Single substitutions in an antibody Fv designed against a bacterial plasmid stabilization system protein

The Fv covered a surface of the bacterial plasmid stabilization system protein in which strands bearing aliphatic, aromatic and charged side chains adjoined a polar helix, with loops and the C-terminal tail completing the site. All structures and outcomes described here were computational predictions, untested by experiment.

Target: MVELYWTEEARHCLQEIHAYIAQDNKVAAKNVVKSIQKKARLLRQFPKLGAVYPEVTKREVRIIYYTHYRIAYLVVNEQRIDIIGIFHGAMELRKYLR

Starting Fv: VH: QVQLVQSGAEVKKPGSSVKVSCKASGGTVQEDYDSWVRQAPGQGLEWMGWINVFYGRINYAQKFQGRVIITADESSNTAYMELNSLKSEDTAVYYCAKKENRIVKDYFGPNSREFRIWGQGTMVTVSS VL: DIVLTQTPLSLPVSLGDQASISCRSSQSVQDLGGETYLHWYLQKPGQSPKLLIYKNSKRASGVPDRFSGSGSGTDFTLKISRVEAEDLGVYFCSQALSWKSITFGAGTKLELK

This is the structural model for those sequences.
Amino acid sequence: MVELYWTEEARHCLQEIHAYIAQDNKVAAKNVVKSIQKKARLLRQFPKLGAVYPEVTKREVRIIYYTHYRIAYLVVNEQRIDIIGIFHGAMELRKYLR
Amino acid sequence: QVQLVQSGAEVKKPGSSVKVSCKASGGTVQEDYDSWVRQAPGQGLEWMGWINVFYGRINYAQKFQGRVIITADESSNTAYMELNSLKSEDTAVYYCAKKENRIVKDYFGPNSREFRIWGQGTMVTVSS
Amino acid sequence: DIVLTQTPLSLPVSLGDQASISCRSSQSVQDLGGETYLHWYLQKPGQSPKLLIYKNSKRASGVPDRFSGSGSGTDFTLKISRVEAEDLGVYFCSQALSWKSITFGAGTKLELK
């Protein structure tokens, strides 16, 4: 299995998602964060599961989904994956990831 | 020890652009963030934005969105900040700074969001 | 953006004095995990800023133990137990609660009487 790491930016994305949902439903907020983390853990077994994100040309950046959340990650090497951001809705990724 | 060395002072006319460089030497900082902060004469500090070229991540402060372009060249360990449509209010010393890339296996692991290494600064004067 | 208000803006001292600098934030700079993203920088005359204290109370490498940071909520304090000549300059607080909005206080100039 590859090692899965979280960048501070990705963890900040999770905190923002939690805070937004928790305004209305704290239980749902916790469950969404846990589900995103669970989905990301699949990458330890399936590092190529996500589609390639072509706007980052020198690095293998890929995207998987949990509902309408996009989980962006870098395949650093055969032994390391870094989660680099969590983006919801139809956000324009080029503003944050290029 | 890592050092950041910036390009020299510039004098610019209103409406023009400036591009400041920041070269890192003396260590491994390839995964770190390149951030830019400015200081107008006699004033405080103002964050402009950052890039992480290793991840392809970028963020600009809202005030500078649309006018600032931050880039980095991994092969030369050099970051760049370009500010367009210059006004007299853009007269300032421009600093580059490094923020450490900290990765963890856990969601609640330690965070590191401080600027530990700063360049010497580049004075940009915008005058008619 | 989170506004940081520093007081005083100018702090005249004699060498050997204790100095105390306040930073008040317009809202909490603590995340859900309890981490406090308040930092202190020192800018000596003619130099770039240098990290002094990070995450409220942690001294950066090489910073003497006469410097201490404390506070909670929205009120933070930097103390210097015995001011030395090398401590003169402008002190800035900074918050980095959000990756998209990093802000600084206006600065406090520590200077000789």

Numbering is sequential along each chain and follows no antibody scheme. Binder residues are prefixed VH or VL, and unprefixed residues belong to the target. Each mutant was made from and compared with the parent, the best design at that point.

(1) With VH R113→T in CDR-H3, the modelled interface deteriorated. The arginine had grazed E8, H12 and Q15, whereas threonine reached only E8. Contacts shifted elsewhere in both directions, including loss of the VL D31 hydrogen bond to Q15, so no single cause stood out.

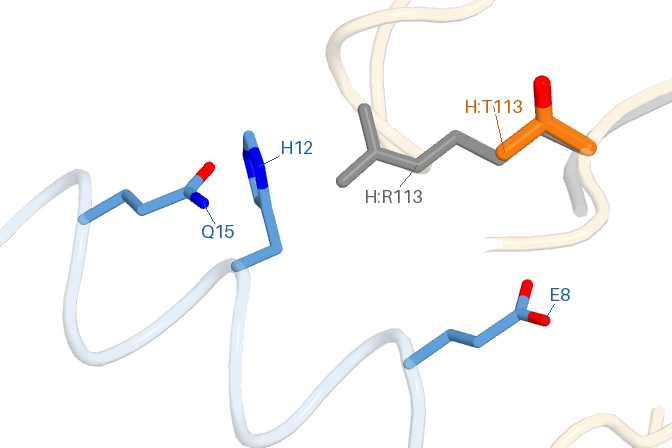
VH R113→T, with the old side chain in gray, the new one in orange and target residues E8, H12 and Q15 in blue. Here and below, any dashes link polar atoms that lie close in one sampled model; the text counts only contacts that most of the models share.

(2) The CDR-H3 mutant VH I103→G was expected to be a much weaker binder. Isoleucine had lain against the strand residues Y5, W6 and T7, while glycine only brushed Y5 and W6. New contacts with E8 elsewhere in the loop apparently could not replace this nonpolar packing.

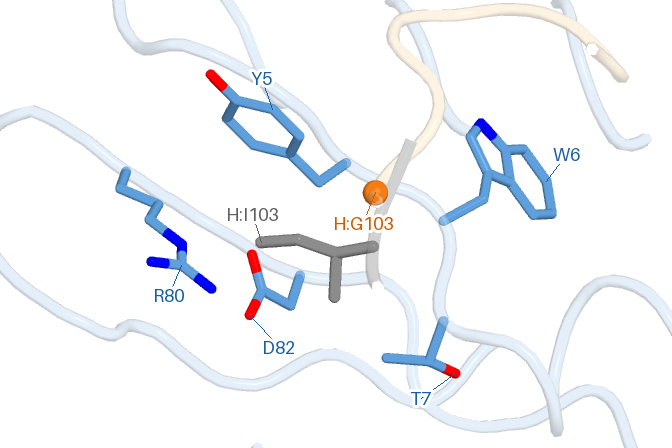
VH I103→G beside target Y5, W6 and T7.

(3) VH F54→T in CDR-H2 made the modelled interface deteriorate sharply. The backbone hydrogen bond to R59 survived, but packing against R59, L74 and V76 disappeared, as did the VH E31 salt bridge to R80. Threonine was probably too short to cover this largely hydrophobic patch.

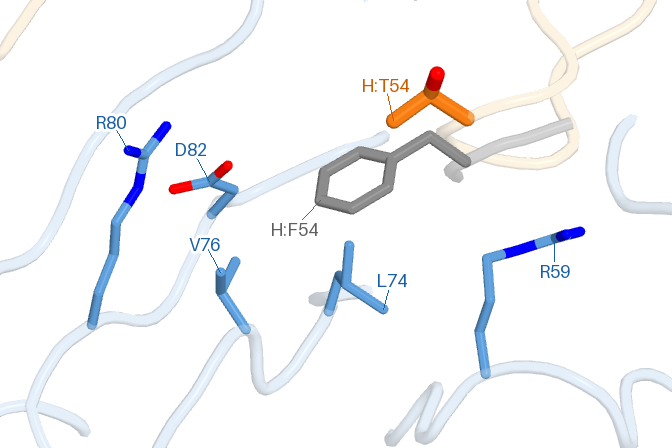
VH F54→T with target R59, L74 and V76.

(4) At the same position, VH F54→R was expected to give a much weaker binder. Arginine kept only the backbone hydrogen bond to R59. Length alone thus seemed insufficient, and a positive charge plausibly fitted poorly between the aliphatic patch and the nearby target arginines.

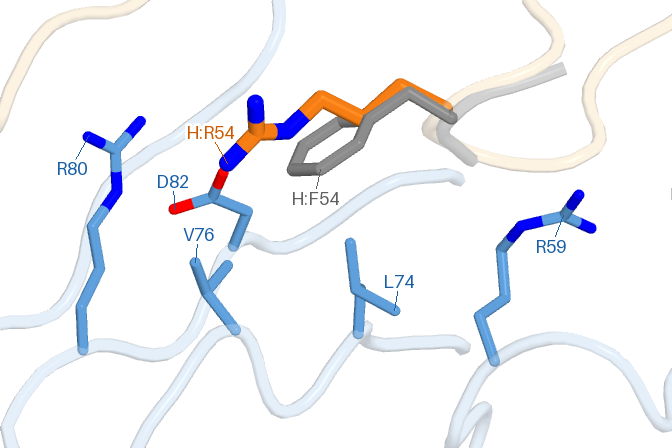
VH F54→R with target R59, L74, V76 and R80.

(5) After VL S98→W in CDR-L3, the modelled interface deteriorated. Serine had made marginal contact with H12 and E16, and tryptophan packed against both and Q15. However, VL D31 lost its hydrogen bond to Q15 and VH R102 its packing on E8, suggesting that added bulk disturbed the fit along this polar helix.

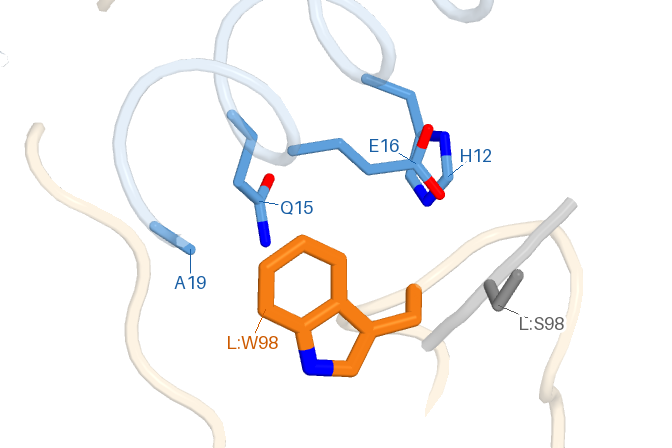
VL S98→W beside target H12, Q15 and E16.

(6) VL W99→R, also in CDR-L3, yielded an expected weaker binder. The indole had spanned E8, E9 and H12, whereas arginine retained only H12 and formed no salt bridge with either glutamate. A broad ring appeared more useful here than a complementary charge.

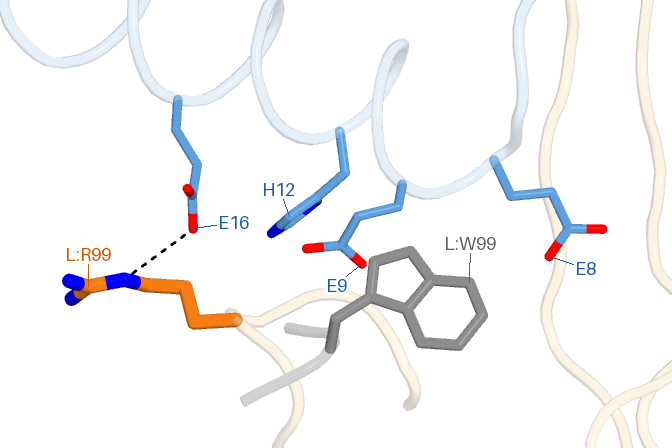
VL W99→R with target E8, E9 and H12.

(7) The CDR-H2 mutant VH Y55→Q was expected to be a far weaker binder. Tyrosine had rested on T7, L74, D82 and I84 and hydrogen-bonded to D82. The mutant could not be placed reliably on the target, leaving its contacts unknown, although loss of an aromatic anchor was a plausible explanation.

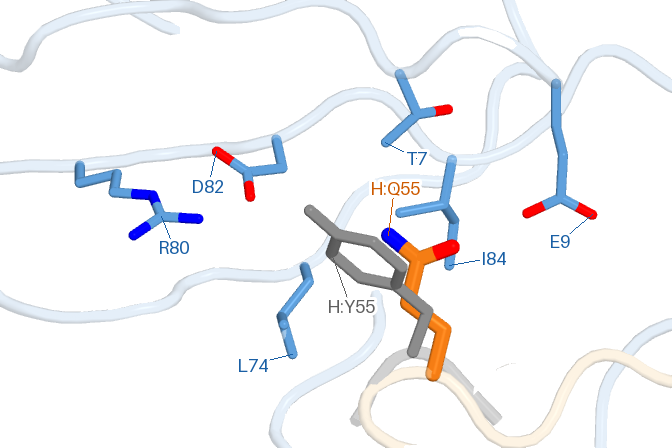
VH Y55→Q laid onto the parent's pose, with target T7, L74, D82 and I84.

(8) With VH G109→L in CDR-H3, the modelled interface deteriorated. This position kept its backbone hydrogen bond to R11, but VH P110 and VH N111 lost their hydrogen bonds to that residue. Glycine may have permitted a loop shape around R11 that leucine hindered.

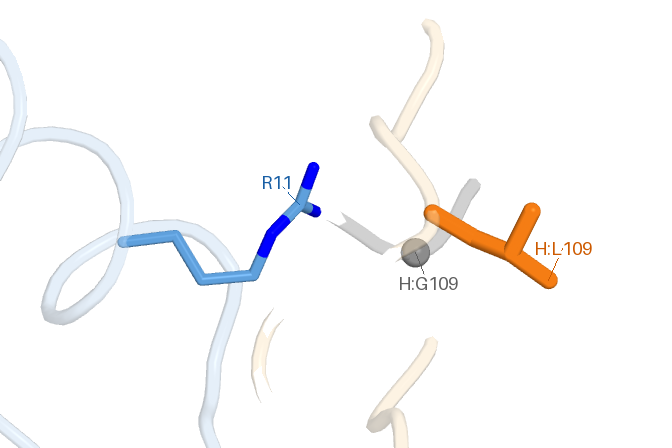
VH G109→L beside target R11.

(9) VL L32→I in CDR-L1 left the modelled interface essentially unchanged in quality. Both isomers packed against H18, consistent with their similar size and chemistry. VH W50 lost its packing on E9 at no evident cost, and the parent was retained.

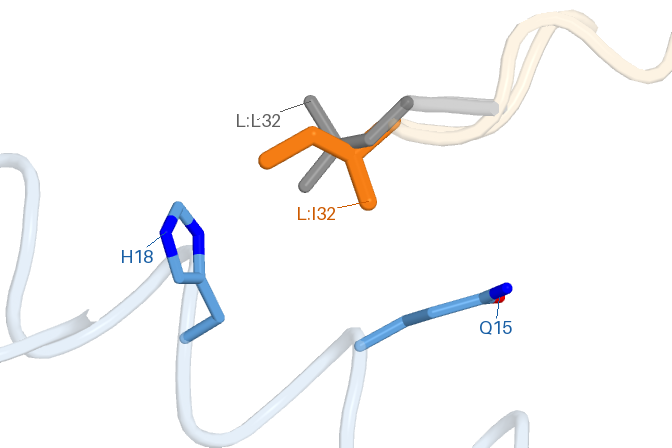
VL L32→I with target Q15 and H18.

(10) With VH R57→L in CDR-H2, the modelled interface improved, and the mutant became the parent. Arginine had packed against E9, F87 and L97, formed a salt bridge with E9 and hydrogen-bonded to the backbones of I84 and Y96. Leucine kept only the packing on E9 and L97, while VH R102 gained a salt bridge to E8. The arginine's polar bonds may not have repaid the cost of burying a charge in partly hydrophobic surroundings.

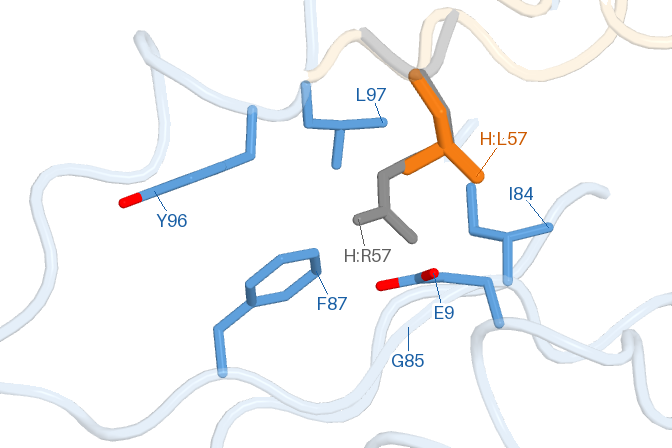
VH R57→L among target E9, I84, F87, Y96 and L97.

(11) The CDR-H3 mutant VH Y107→G was expected to bind about as well as the new parent and was not kept. Packing against R11 and L14 gave way to glancing contact with W6 and R11, and VH G109 lost its hydrogen bond to R11. The contacts did not explain this tolerance.

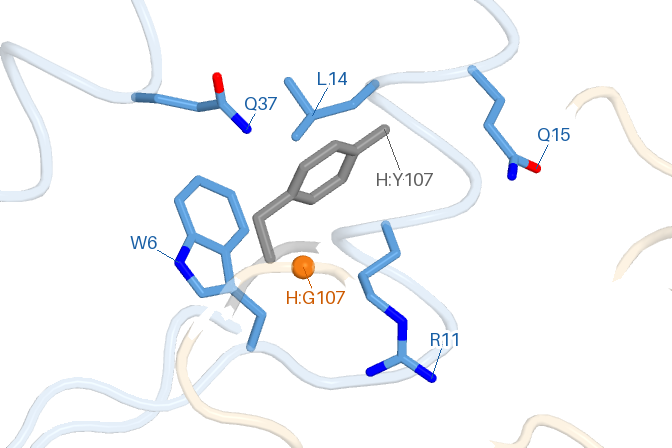
VH Y107→G with target W6, R11 and L14.

(12) VL L32→S made no appreciable difference to predicted binding, so the parent stood. Serine gave up the packing on H18 and found no persistent partner, while VL K100 gained contact with Y96. Together with the isoleucine mutant, this suggested that the position contributed little.

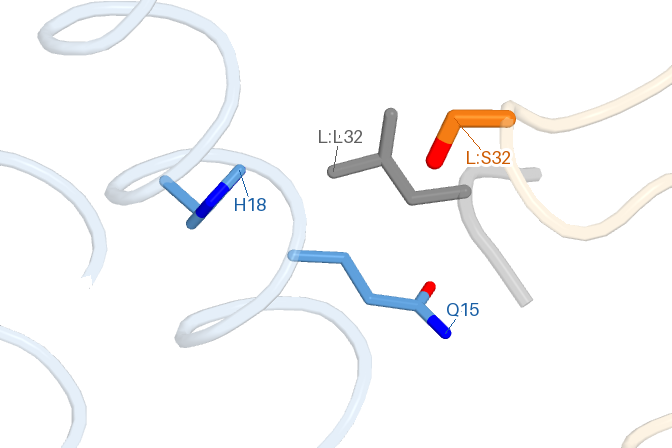
VL L32→S with target Q15 and H18.

(13) Following VH Y55→E, the modelled interface deteriorated severely. Glutamate still touched T7 and D82 and formed a salt bridge with R80, but it lost L74 and I84 and put a negative charge beside D82, the tyrosine's hydrogen-bond partner. Repulsion probably contributed, although the similar outcome with neutral glutamine pointed to the missing phenol ring as the shared cause.

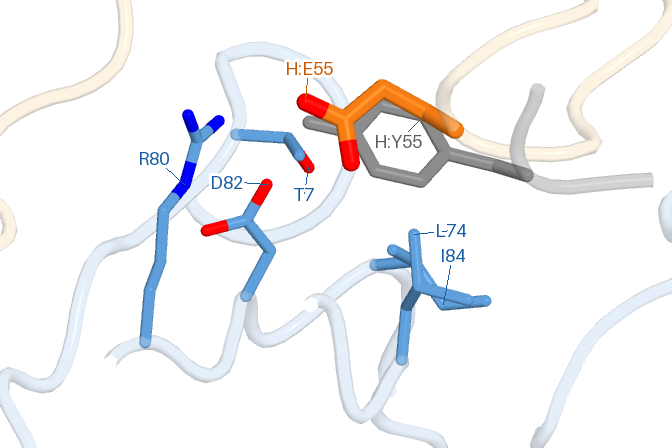
VH Y55→E among target T7, L74, R80, D82 and I84.

(14) VH I103→Q was expected to produce a much weaker binder. Glutamine held on to Y5 but not W6 or T7, and neighbouring VH R102 lost its packing and salt bridge with E8. Taken with the glycine mutant, this implied that the strand preferred a branched, nonpolar partner.

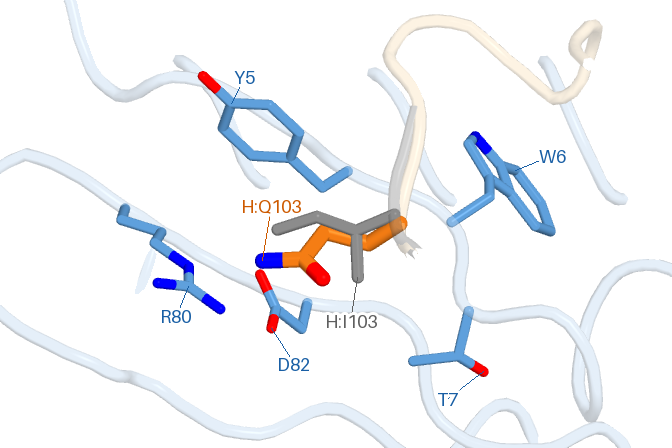
VH I103→Q beside target Y5, W6 and T7.

(15) The VH F54→L mutant was expected to be a weaker binder. Leucine preserved the packing against R59 and L74 but did not reach V76. The setback was smaller than those from threonine and arginine in the earlier parent, consistent with partial coverage of the hydrophobic patch.

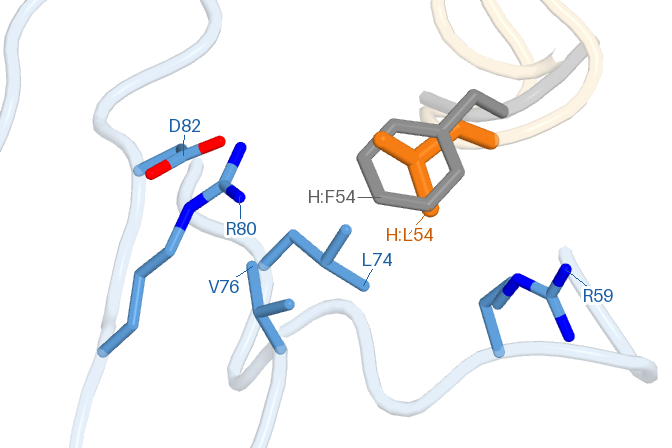
VH F54→L with target R59, L74 and V76.

(16) The CDR-H2 mutant VH G56→S was expected to be a stronger binder and replaced the parent. Serine maintained the main-chain hydrogen bond with R98 and added packing against the loop residue V56. VH N59 also gained contact with Y96, and VL W99 with C13. The small side chain probably filled spare room without disrupting the backbone pairing.

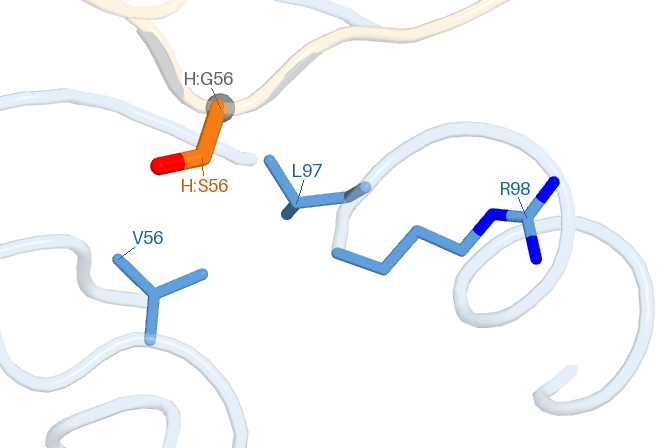
VH G56→S with target V56, L97 and R98.

(17) With VL D31→M in CDR-L1, the modelled interface deteriorated. Both side chains packed against Q15, so local contacts offered no explanation. VH N111 gained packing on R11, but VH L57 lost contact with L97 and VL W99 with C13, which may have reflected a less favorable overall fit.

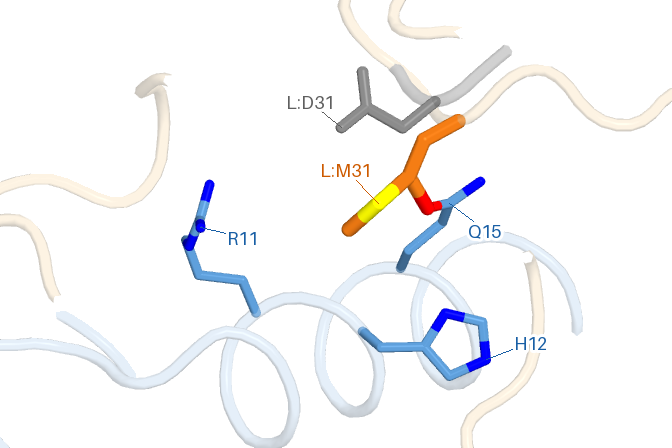
VL D31→M with target R11, H12 and Q15.

The best design overall carried VH R57→L + VH G56→S. Its interface was modelled with confidence, and it was expected to be a stronger binder than the starting Fv.

Final Fv: VH: QVQLVQSGAEVKKPGSSVKVSCKASGGTVQEDYDSWVRQAPGQGLEWMGWINVFYSLINYAQKFQGRVIITADESSNTAYMELNSLKSEDTAVYYCAKKENRIVKDYFGPNSREFRIWGQGTMVTVSS VL: DIVLTQTPLSLPVSLGDQASISCRSSQSVQDLGGETYLHWYLQKPGQSPKLLIYKNSKRASGVPDRFSGSGSGTDFTLKISRVEAEDLGVYFCSQALSWKSITFGAGTKLELK

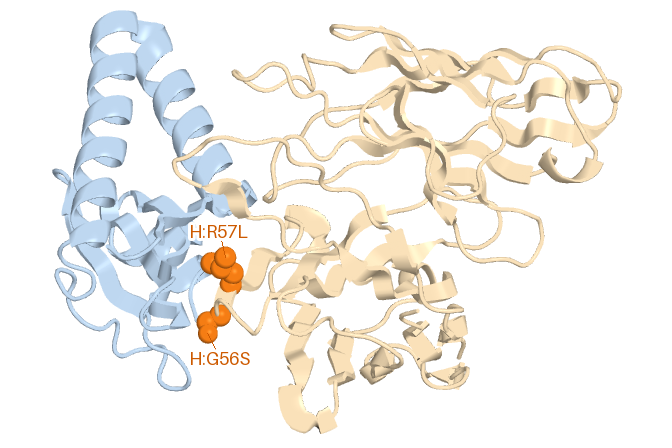
The final complex, with the target in pale blue, the Fv in pale orange and the side chains from VH R57→L + VH G56→S as orange spheres.

Overall, the predictions favored nonpolar and aromatic coverage of the target's strands. The interface depended most on a large hydrophobic ring at VH 54 over R59, L74 and V76, a tyrosine at VH 55 that covered L74 and I84 while bonding to D82, and a branched aliphatic residue at VH 103 along Y5 to T7. Near the target's tail, they favored serine over glycine at VH 56 and leucine over arginine at VH 57, which finally rested on I84 and L97. Along the helix, they favored keeping VL W99, VL D31, VH R113 and the small residues VL S98 and VH G109, whereas VL 32 and VH 107 tolerated the substitutions tried. They disfavored shortened, polar or charged replacements at the strand anchors, including an acid beside D82, and extra bulk at VL 98 or VH 109.